Student: The target is a bacterial protein with an NADPH-dependent FMN reductase-like domain. Where does our minibinder sit on it?

Target: MKILLLAASLRKDSINKKLINLVAKLLAKESKVDVNLVEFSEFNVPLYNGDIEDNEGIPSGTVKFIKRLQAVDGLILASPEYNFSVPGTLKNLLDWTSRYKPIPWAEKPVLLISASPSLAGGSRGLLHTRVSLEVCGAYVFPKMFSLANAYEAFNFQGMLNDKELQIQLRQKVTTFLHFVKQLQKG

Starting binder: MTLQELIAELRRTLAEYINGEIGRDEALRRIAQLYKQVIALGATNDPEIVAVSDEIKIHIPDG

Folding the sequences together gives this model.
């Protein structure tokens, strides 16, 4: 089973990068899971503009992401929440990738997670992100994970201070992997 | 601190930021310590906590 891991942040010291790195550590203990952890900065693209598409086609950064997505059985996406919603950079990647045919999100299992300094942990932005992905045909896993007060949530080893939240994160990741496996049978 | 004292401190920190008395990073650092205590009290769903945390999110940009 191949799983793509991505934090939708261009920031050097992103708390969502800390969260997706923790997920990578959790998956490294799974003998049947091949982890492909990538940087969001690998997929630089201009703001979506139909004139760019008409004159130049789909940007190489978009094609690079599509190839990574097509090579895996599922995606775990850690996304910041900006203005209670999806980040513009992530939405822009979704806008470009949806121009590719067949749409690369179709039937792709996706687990959405978020870390935020807020008490809501980015949960509302994840609901908005679901809409765009589901319209593109993705199988967005119903159980999501939101990490509140995230500046205070990690120890020096990159694990969560709260042992119950650590268990909950592991359980949601494991249940997602089971979902991905069931879809392969299906 | 009590829940009412935490609410008061959160509102005071927000007001200091809005008034320009403290910067974004200092405000977020203070709020993170206060949120730690709110969580420890099991009070994250308290109506005043929800209201003030949403005001903080609107006025103090976070990452």
């Amino acid at each position: 089973m191949k799983i793509l891991l991505l934090a939708a942040s261009l920031r050097k010291d992103s708390i969502n990068k800390k969260l997706i790195n923790l997920v990578a550590k959790l998956l490294a203990k799974e003998s049947k899971v091949d982890v492909n952890l990538v940087e969001f900065s690998e997929f630089n693209v201009p703001l979506y503009n139909g004139d760019i598409e008409d004159n130049e086609g789909i940007p190489s950064g978009t094609v690079k992401f599509i190839k990574r997505l097509q090579a895996v059985d599922g995606l775990i996406l850690a996304s910041p929440e900006y203005n209670f919603s999806v980040p513009g950079t992530l939405k822009n990647l979704l806008d470009w990738t949806s121009r590719y045919k067949p749409i690369p999100w179709a039937e792709k299992p996706v687990l959405l997670i978020s870390a935020s300094p807020s008490l809501a942990g980015g949960s509302r932005g994840l609901l908005h992100t679901r809409v765009s992905l589901e319209v593109c045909g993705a199988y967005v896993f119903p159980k999501m994970f939101s990490l509140a007060n995230a500046y205070e949530a990690f120890n020096f080893q990159g694990m969560l201070n709260d042992k119950e939240l650590q268990i909950q994160l592991r359980q949601k990741v494991t249940t997602f992997l089971h979902f991905v496996k069931q879809l392969q049978k299906g | 601190m009590t829940l009412q004292e935490l609410i008061a401190e959160l509102r005071r920190t927000l007001a200091e930021y809005i008034n320009g008395e403290i910067g974004r990073d200092e405000a977020l650092r203070r709020i993170a310590q206060l949120y730690k205590q709110v969580i420890a009290l099991g009070a994250t769903n308290d109506p005043e906590i929800v209201a003030v945390s949403d005001e903080i999110k609107i006025h103090i940009p976070d990452g």

Tutor: The site is mostly loops, around target Ser9 to Asn16, Pro80 to Phe84, Ala115 to Ala120 and Asn149 to Glu152, plus Arg124 on a helix. Every structure and outcome here is predicted by a model, with no binding measured. Each round mutates the reference, the best binder so far.

Student: What happens with Gly63 to Asp? This terminal binder glycine only grazes target Arg11 and Tyr82.

Tutor: It comes out far ahead in the prediction and becomes the reference. Asp63 hydrogen-bonds to target Ser14, Asn16 and the Ile15 backbone, rests against Pro80, and bonds to Tyr82 through its own backbone. Binder Asp25 also gains a hydrogen bond to target Tyr151. The carboxylate probably anchors the tail among these polar groups.

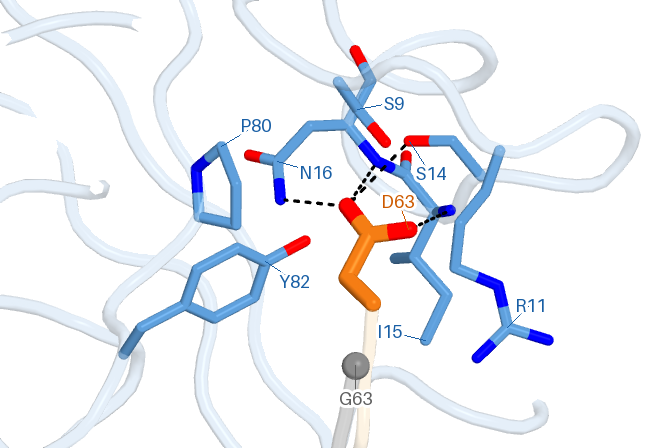
Gly63 to Asp near target Ser14, Ile15 and Asn16, with the old residue gray, the new one orange and target residues blue. Throughout, dashed lines are the polar contacts of just the one model drawn; the text counts only contacts that most of the models share.

Student: And Ala32 to Gly with Asp62 to Asn? In helix 2, Ala32's backbone bonds to target Asn149; in the tail, Asp62 bonds to target Ser116 and touches Pro117.

Tutor: The pair is computed to be unfavorable. The Asn149 and Pro117 contacts survive, but the Ser116 bond goes, as does binder Asp25's bond to target Tyr151. Glycine may loosen the helix, though neither mutation can be singled out.

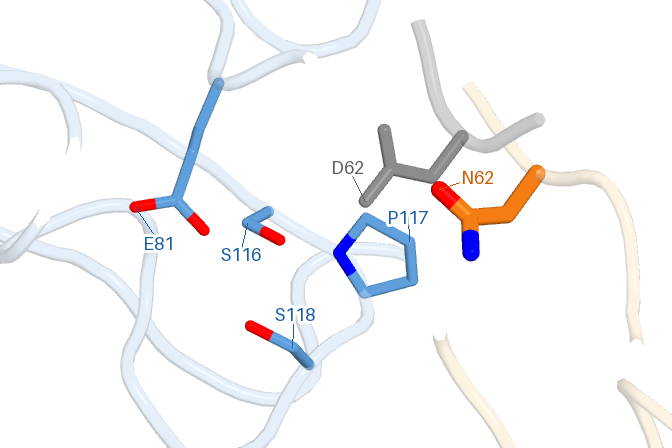
Asp62 to Asn beside target Ser116 and Pro117.

Student: What about Lys57 to Arg in helix 3? The lysine forms a salt bridge with target Glu81, hydrogen-bonds to its backbone and to Ser116, and lies against Phe84.

Tutor: Arginine falls behind in the prediction. It keeps those polar bonds, stops packing against Glu81 and touches target Ser118. Its broader tip may fit less well, but the contacts offer no clear explanation.

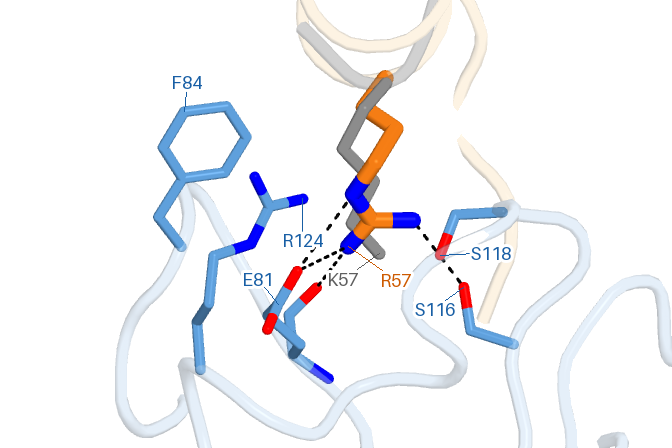
Lys57 to Arg with target Glu81, Phe84, Ser116 and Ser118.

Student: Tyr35 to Met? This helix 2 ring lies against target Ser118, Leu119 and Asn149.

Tutor: That is computed to be unfavorable. Methionine retains only Leu119, and binder Asp63 loses its backbone bond to target Tyr82. A slender, flexible chain probably covers this surface less well than tyrosine.

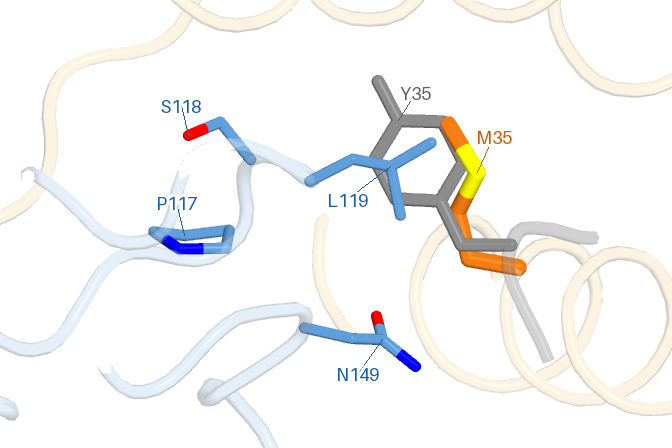
Tyr35 to Met near target Ser118, Leu119 and Asn149.

Student: How does Asp54 to Ser fare? From helix 3, the aspartate pairs with target Arg124 and touches Phe84.

Tutor: It comes out far behind, and the model cannot place the binder reliably. Short, neutral serine cannot form the salt bridge, suggesting that this charge pair helps position the helix.

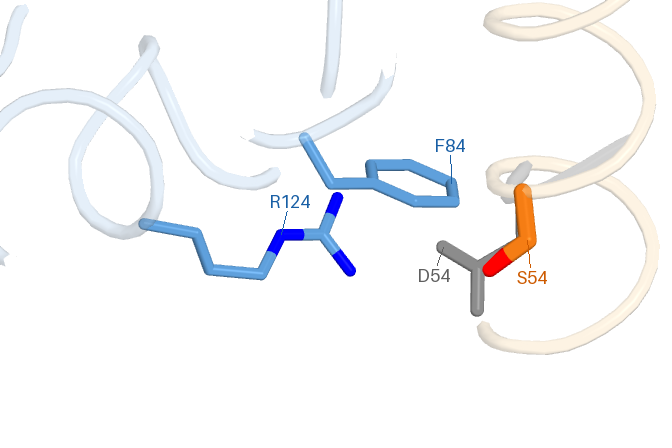
Asp54 to Ser, laid onto the earlier design's pose, with target Phe84 and Arg124.

Student: And Ile58 to Arg? That helix 3 isoleucine rests on target Phe84.

Tutor: The computed effect is strongly unfavorable, with no dependable binding pose. A long, charged side chain is probably a poor replacement for a compact, branched hydrocarbon against this ring.

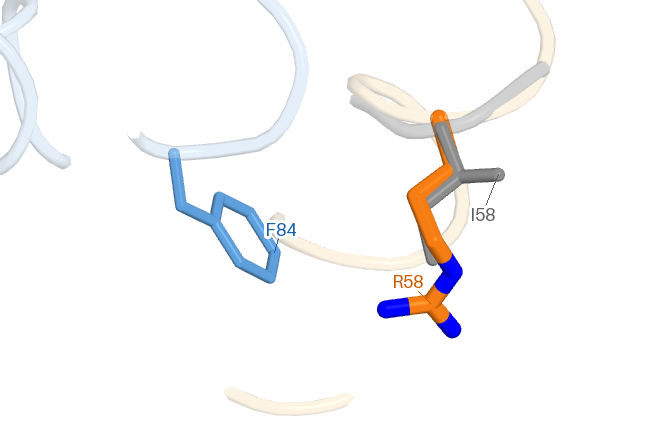
Ile58 to Arg beside target Phe84.

Student: Suppose we combine Arg24 to Glu, Ile49 to Lys, Asp54 to Phe and Lys57 to Met? Arg24 in helix 2 sits near the like-charged target Arg11, and Ile49 in helix 3 brushes target Leu119. Asp54 and Lys57 pair with target Arg124 and Glu81.

Tutor: The combination lands far behind in the prediction, its placement uncertain. Losing Asp54 could be enough, given the serine result, but the mutations cannot be separated here.

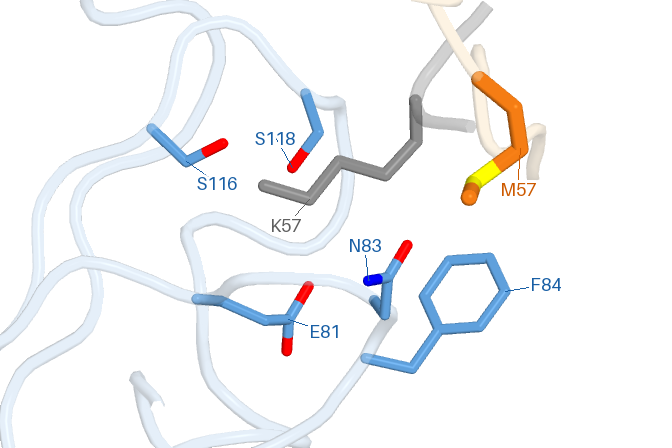
Lys57 to Met, laid onto the earlier design's pose, near target Glu81, Phe84 and Ser116.

Student: What of Arg29 to His with Ser53 to Asp? Arg29 in helix 2 leans on target Tyr151, while Ser53 in helix 3 hardly reaches target Leu119.

Tutor: Together they are computed to be favorable and become the reference. His29 hydrogen-bonds to target Glu152. Asp53 nestles against target Ser118 and Leu119, bonding to the latter's backbone, and binder Asp63 adds bonds to target Ser9 and Arg11. Either new polar fit could contribute.

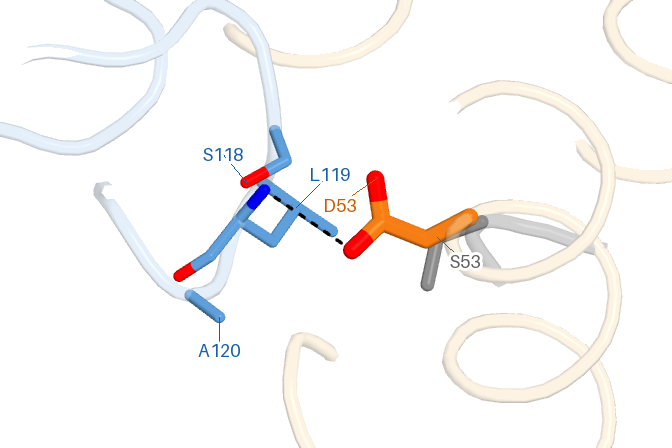
Ser53 to Asp with target Ser118, Leu119 and Ala120.

Student: How about Lys57 to Leu? The lysine still engages target Glu81, Ser116 and Phe84.

Tutor: It comes out about level in the prediction, so the reference stays. Leucine touches only Phe84, while binder Asp63 rearranges its bonds around target Ser14 and Asn16. The Glu81 salt bridge appears dispensable, perhaps because nonpolar packing compensates.

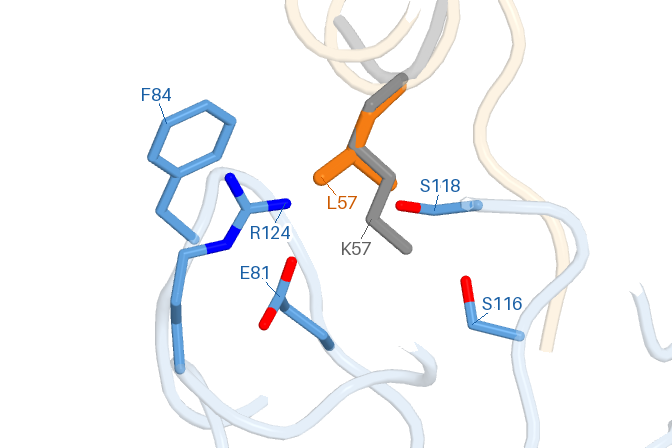
Lys57 to Leu near target Glu81, Phe84 and Ser116.

Student: Then Arg24 to Tyr, Leu28 to Glu, Tyr35 to Glu and Asp62 to Ser? Arg24 neighbors target Arg11, and Leu28 in helix 2 contacts target Pro117 and Tyr151. Tyr35 covers target Ser118, Leu119 and Asn149, and Asp62 meets target Ser116 and Pro117.

Tutor: This set is computed to be very unfavorable, and no trustworthy pose emerges. Putting charges where leucine and tyrosine packed is a plausible cause, though none is tested alone.

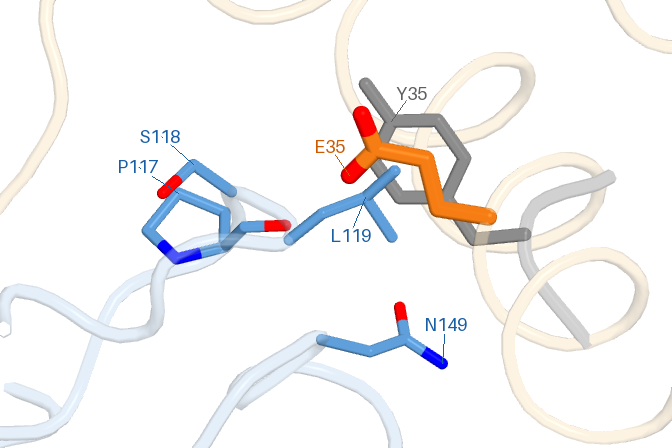
Tyr35 to Glu, laid onto the earlier design's pose, near target Ser118, Leu119 and Asn149.

Student: What about Arg24 to Glu, Ala32 to Ser, Lys57 to Leu and Asp62 to Asn? Arg24 faces target Arg11, and Ala32 meets target Asn149 and Glu152. Lys57 pairs with target Glu81, and both Lys57 and Asp62 bond to target Ser116.

Tutor: This comes out ahead in the prediction and is carried forward as the reference. Glu24 forms a salt bridge with Arg11, and Ser32 adds a hydrogen bond to Glu152. Leu57 rests on target Phe84, while Asn62 bonds to the Glu81 backbone and touches target Tyr82 and Pro117. Turning repulsion into attraction plausibly helps, but credit belongs to the group: Glu24 and Asn62 each appeared earlier in combinations that fell behind.

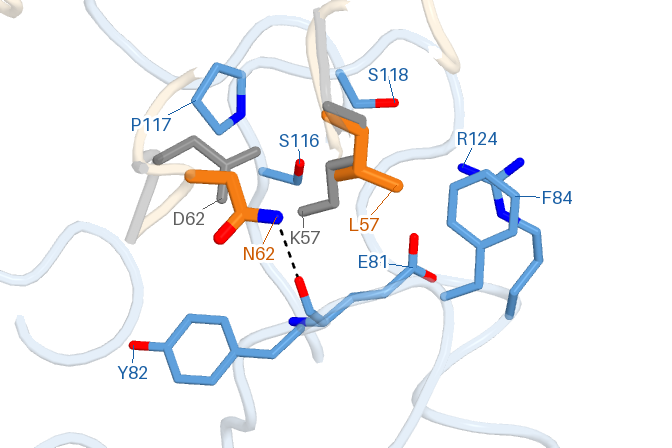
Lys57 to Leu and Asp62 to Asn with target Glu81, Tyr82, Phe84 and Pro117.

Student: And Glu24 to Trp with Asp63 to His? Glu24 pairs with target Arg11, and Asp63 bonds across the target stretch from Ser9 to Asn16.

Tutor: The prediction puts them far behind. Trp24 touches target Tyr151 instead, and His63 contacts only Arg11. Both carboxylates are gone, and the loss of the tail's hydrogen-bond network probably matters, given the first round.

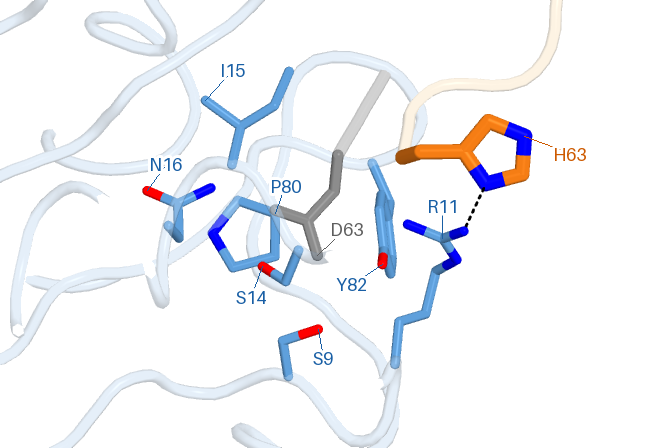
Asp63 to His near target Ser9, Arg11, Ser14 and Asn16.

Student: Glu24 to Asn with Ser32 to Arg? Glu24 has its bridge to target Arg11, and Ser32 bonds to target Asn149 and Glu152.

Tutor: They are computed to be strongly unfavorable. Asn24 makes no lasting contact. Arg32 keeps the backbone bond to Asn149 and lies against target Tyr151 and Glu152, while binder Asp25 and Leu28 lose Tyr151. The missing charge pair, crowding by arginine, or both may be responsible.

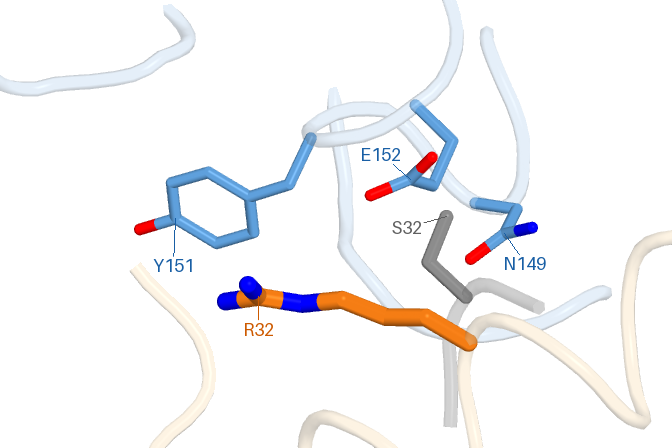
Ser32 to Arg with target Asn149, Tyr151 and Glu152.

Student: What happens with Tyr35 to Phe and Ile49 to Val? Tyr35 spans target Ser118, Leu119 and Asn149, and Ile49 just skims Leu119.

Tutor: They come out far behind, with no reliable predicted placement. Only a hydroxyl and a methyl group are removed, and the earlier contacts do not explain so large a drop.

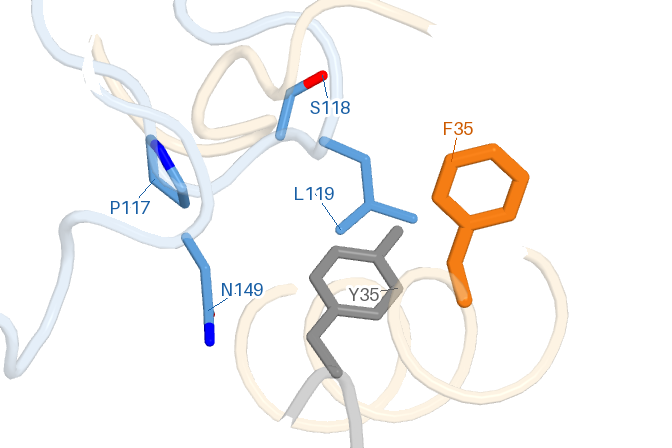
Tyr35 to Phe, laid onto the earlier design's pose, near target Ser118, Leu119 and Asn149.

Student: And Asp53 to His with Ile58 to Leu? Asp53 bonds to target Ser118 and the Leu119 backbone, and Ile58 contacts target Phe84.

Tutor: The computed outcome is markedly unfavorable. His53 keeps the backbone bond but loses the one to Ser118, and Leu58 no longer holds Phe84. Binder Glu24's bridge to target Arg11 also disappears. Shape may matter as much as hydrophobicity at position 58, though His53 could share the blame.

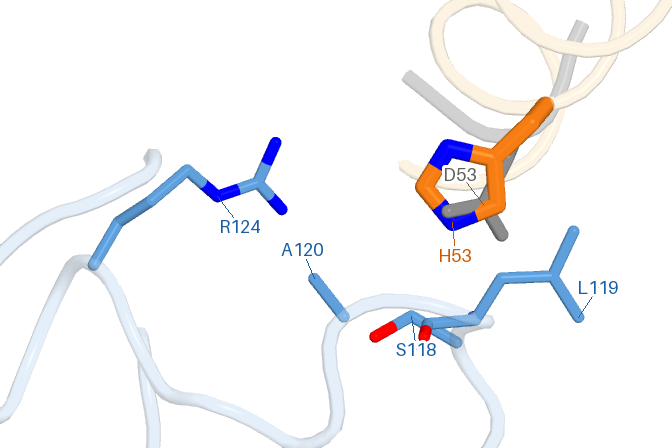
Asp53 to His with target Ser118, Leu119 and Ala120.

Student: Which design is best overall?

Tutor: The reference from round eleven, far ahead of the start in the prediction and with a confidently modelled interface. It carries Glu24, His29, Ser32, Asp53, Leu57, Asn62 and Asp63.

Final binder: MTLQELIAELRRTLAEYINGEIGEDEALHRISQLYKQVIALGATNDPEIVAVDDEILIHIPND

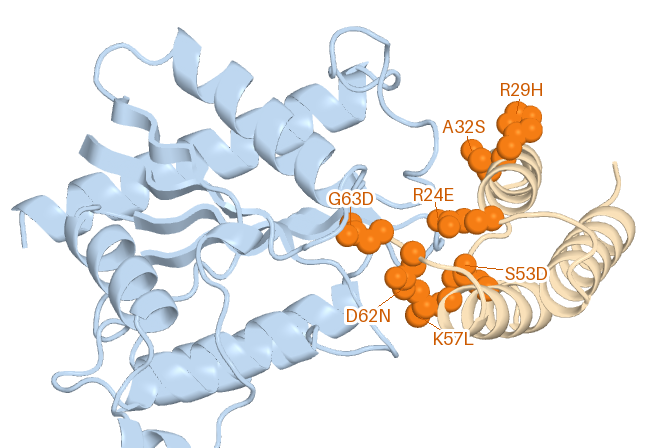
The final complex, with the target pale blue, the binder pale orange and side chains that differ from the start as orange spheres.

Student: So what does this target want from a binder?

Tutor: The predictions favor carboxylates at binder position 63, for the polar pocket around target Ser14 and Asn16, and at 54, opposite target Arg124. They favor packing by binder Tyr35 against target Ser118 and Leu119, and by binder Ile58 against target Phe84. Single mutations support each of these, and position 57 accepts lysine or leucine.

With evidence only from combinations, they also favor binder Glu24 opposite target Arg11, His29 and a small Ser32 beside target Glu152, Asp53 at target Ser118, and Asn62 by the target Glu81 backbone. They argue against removing the acidic anchors, replacing Tyr35, or putting arginine at 57 or 58. Even conservative swaps can come out behind, so matching a side chain's chemical class is not enough.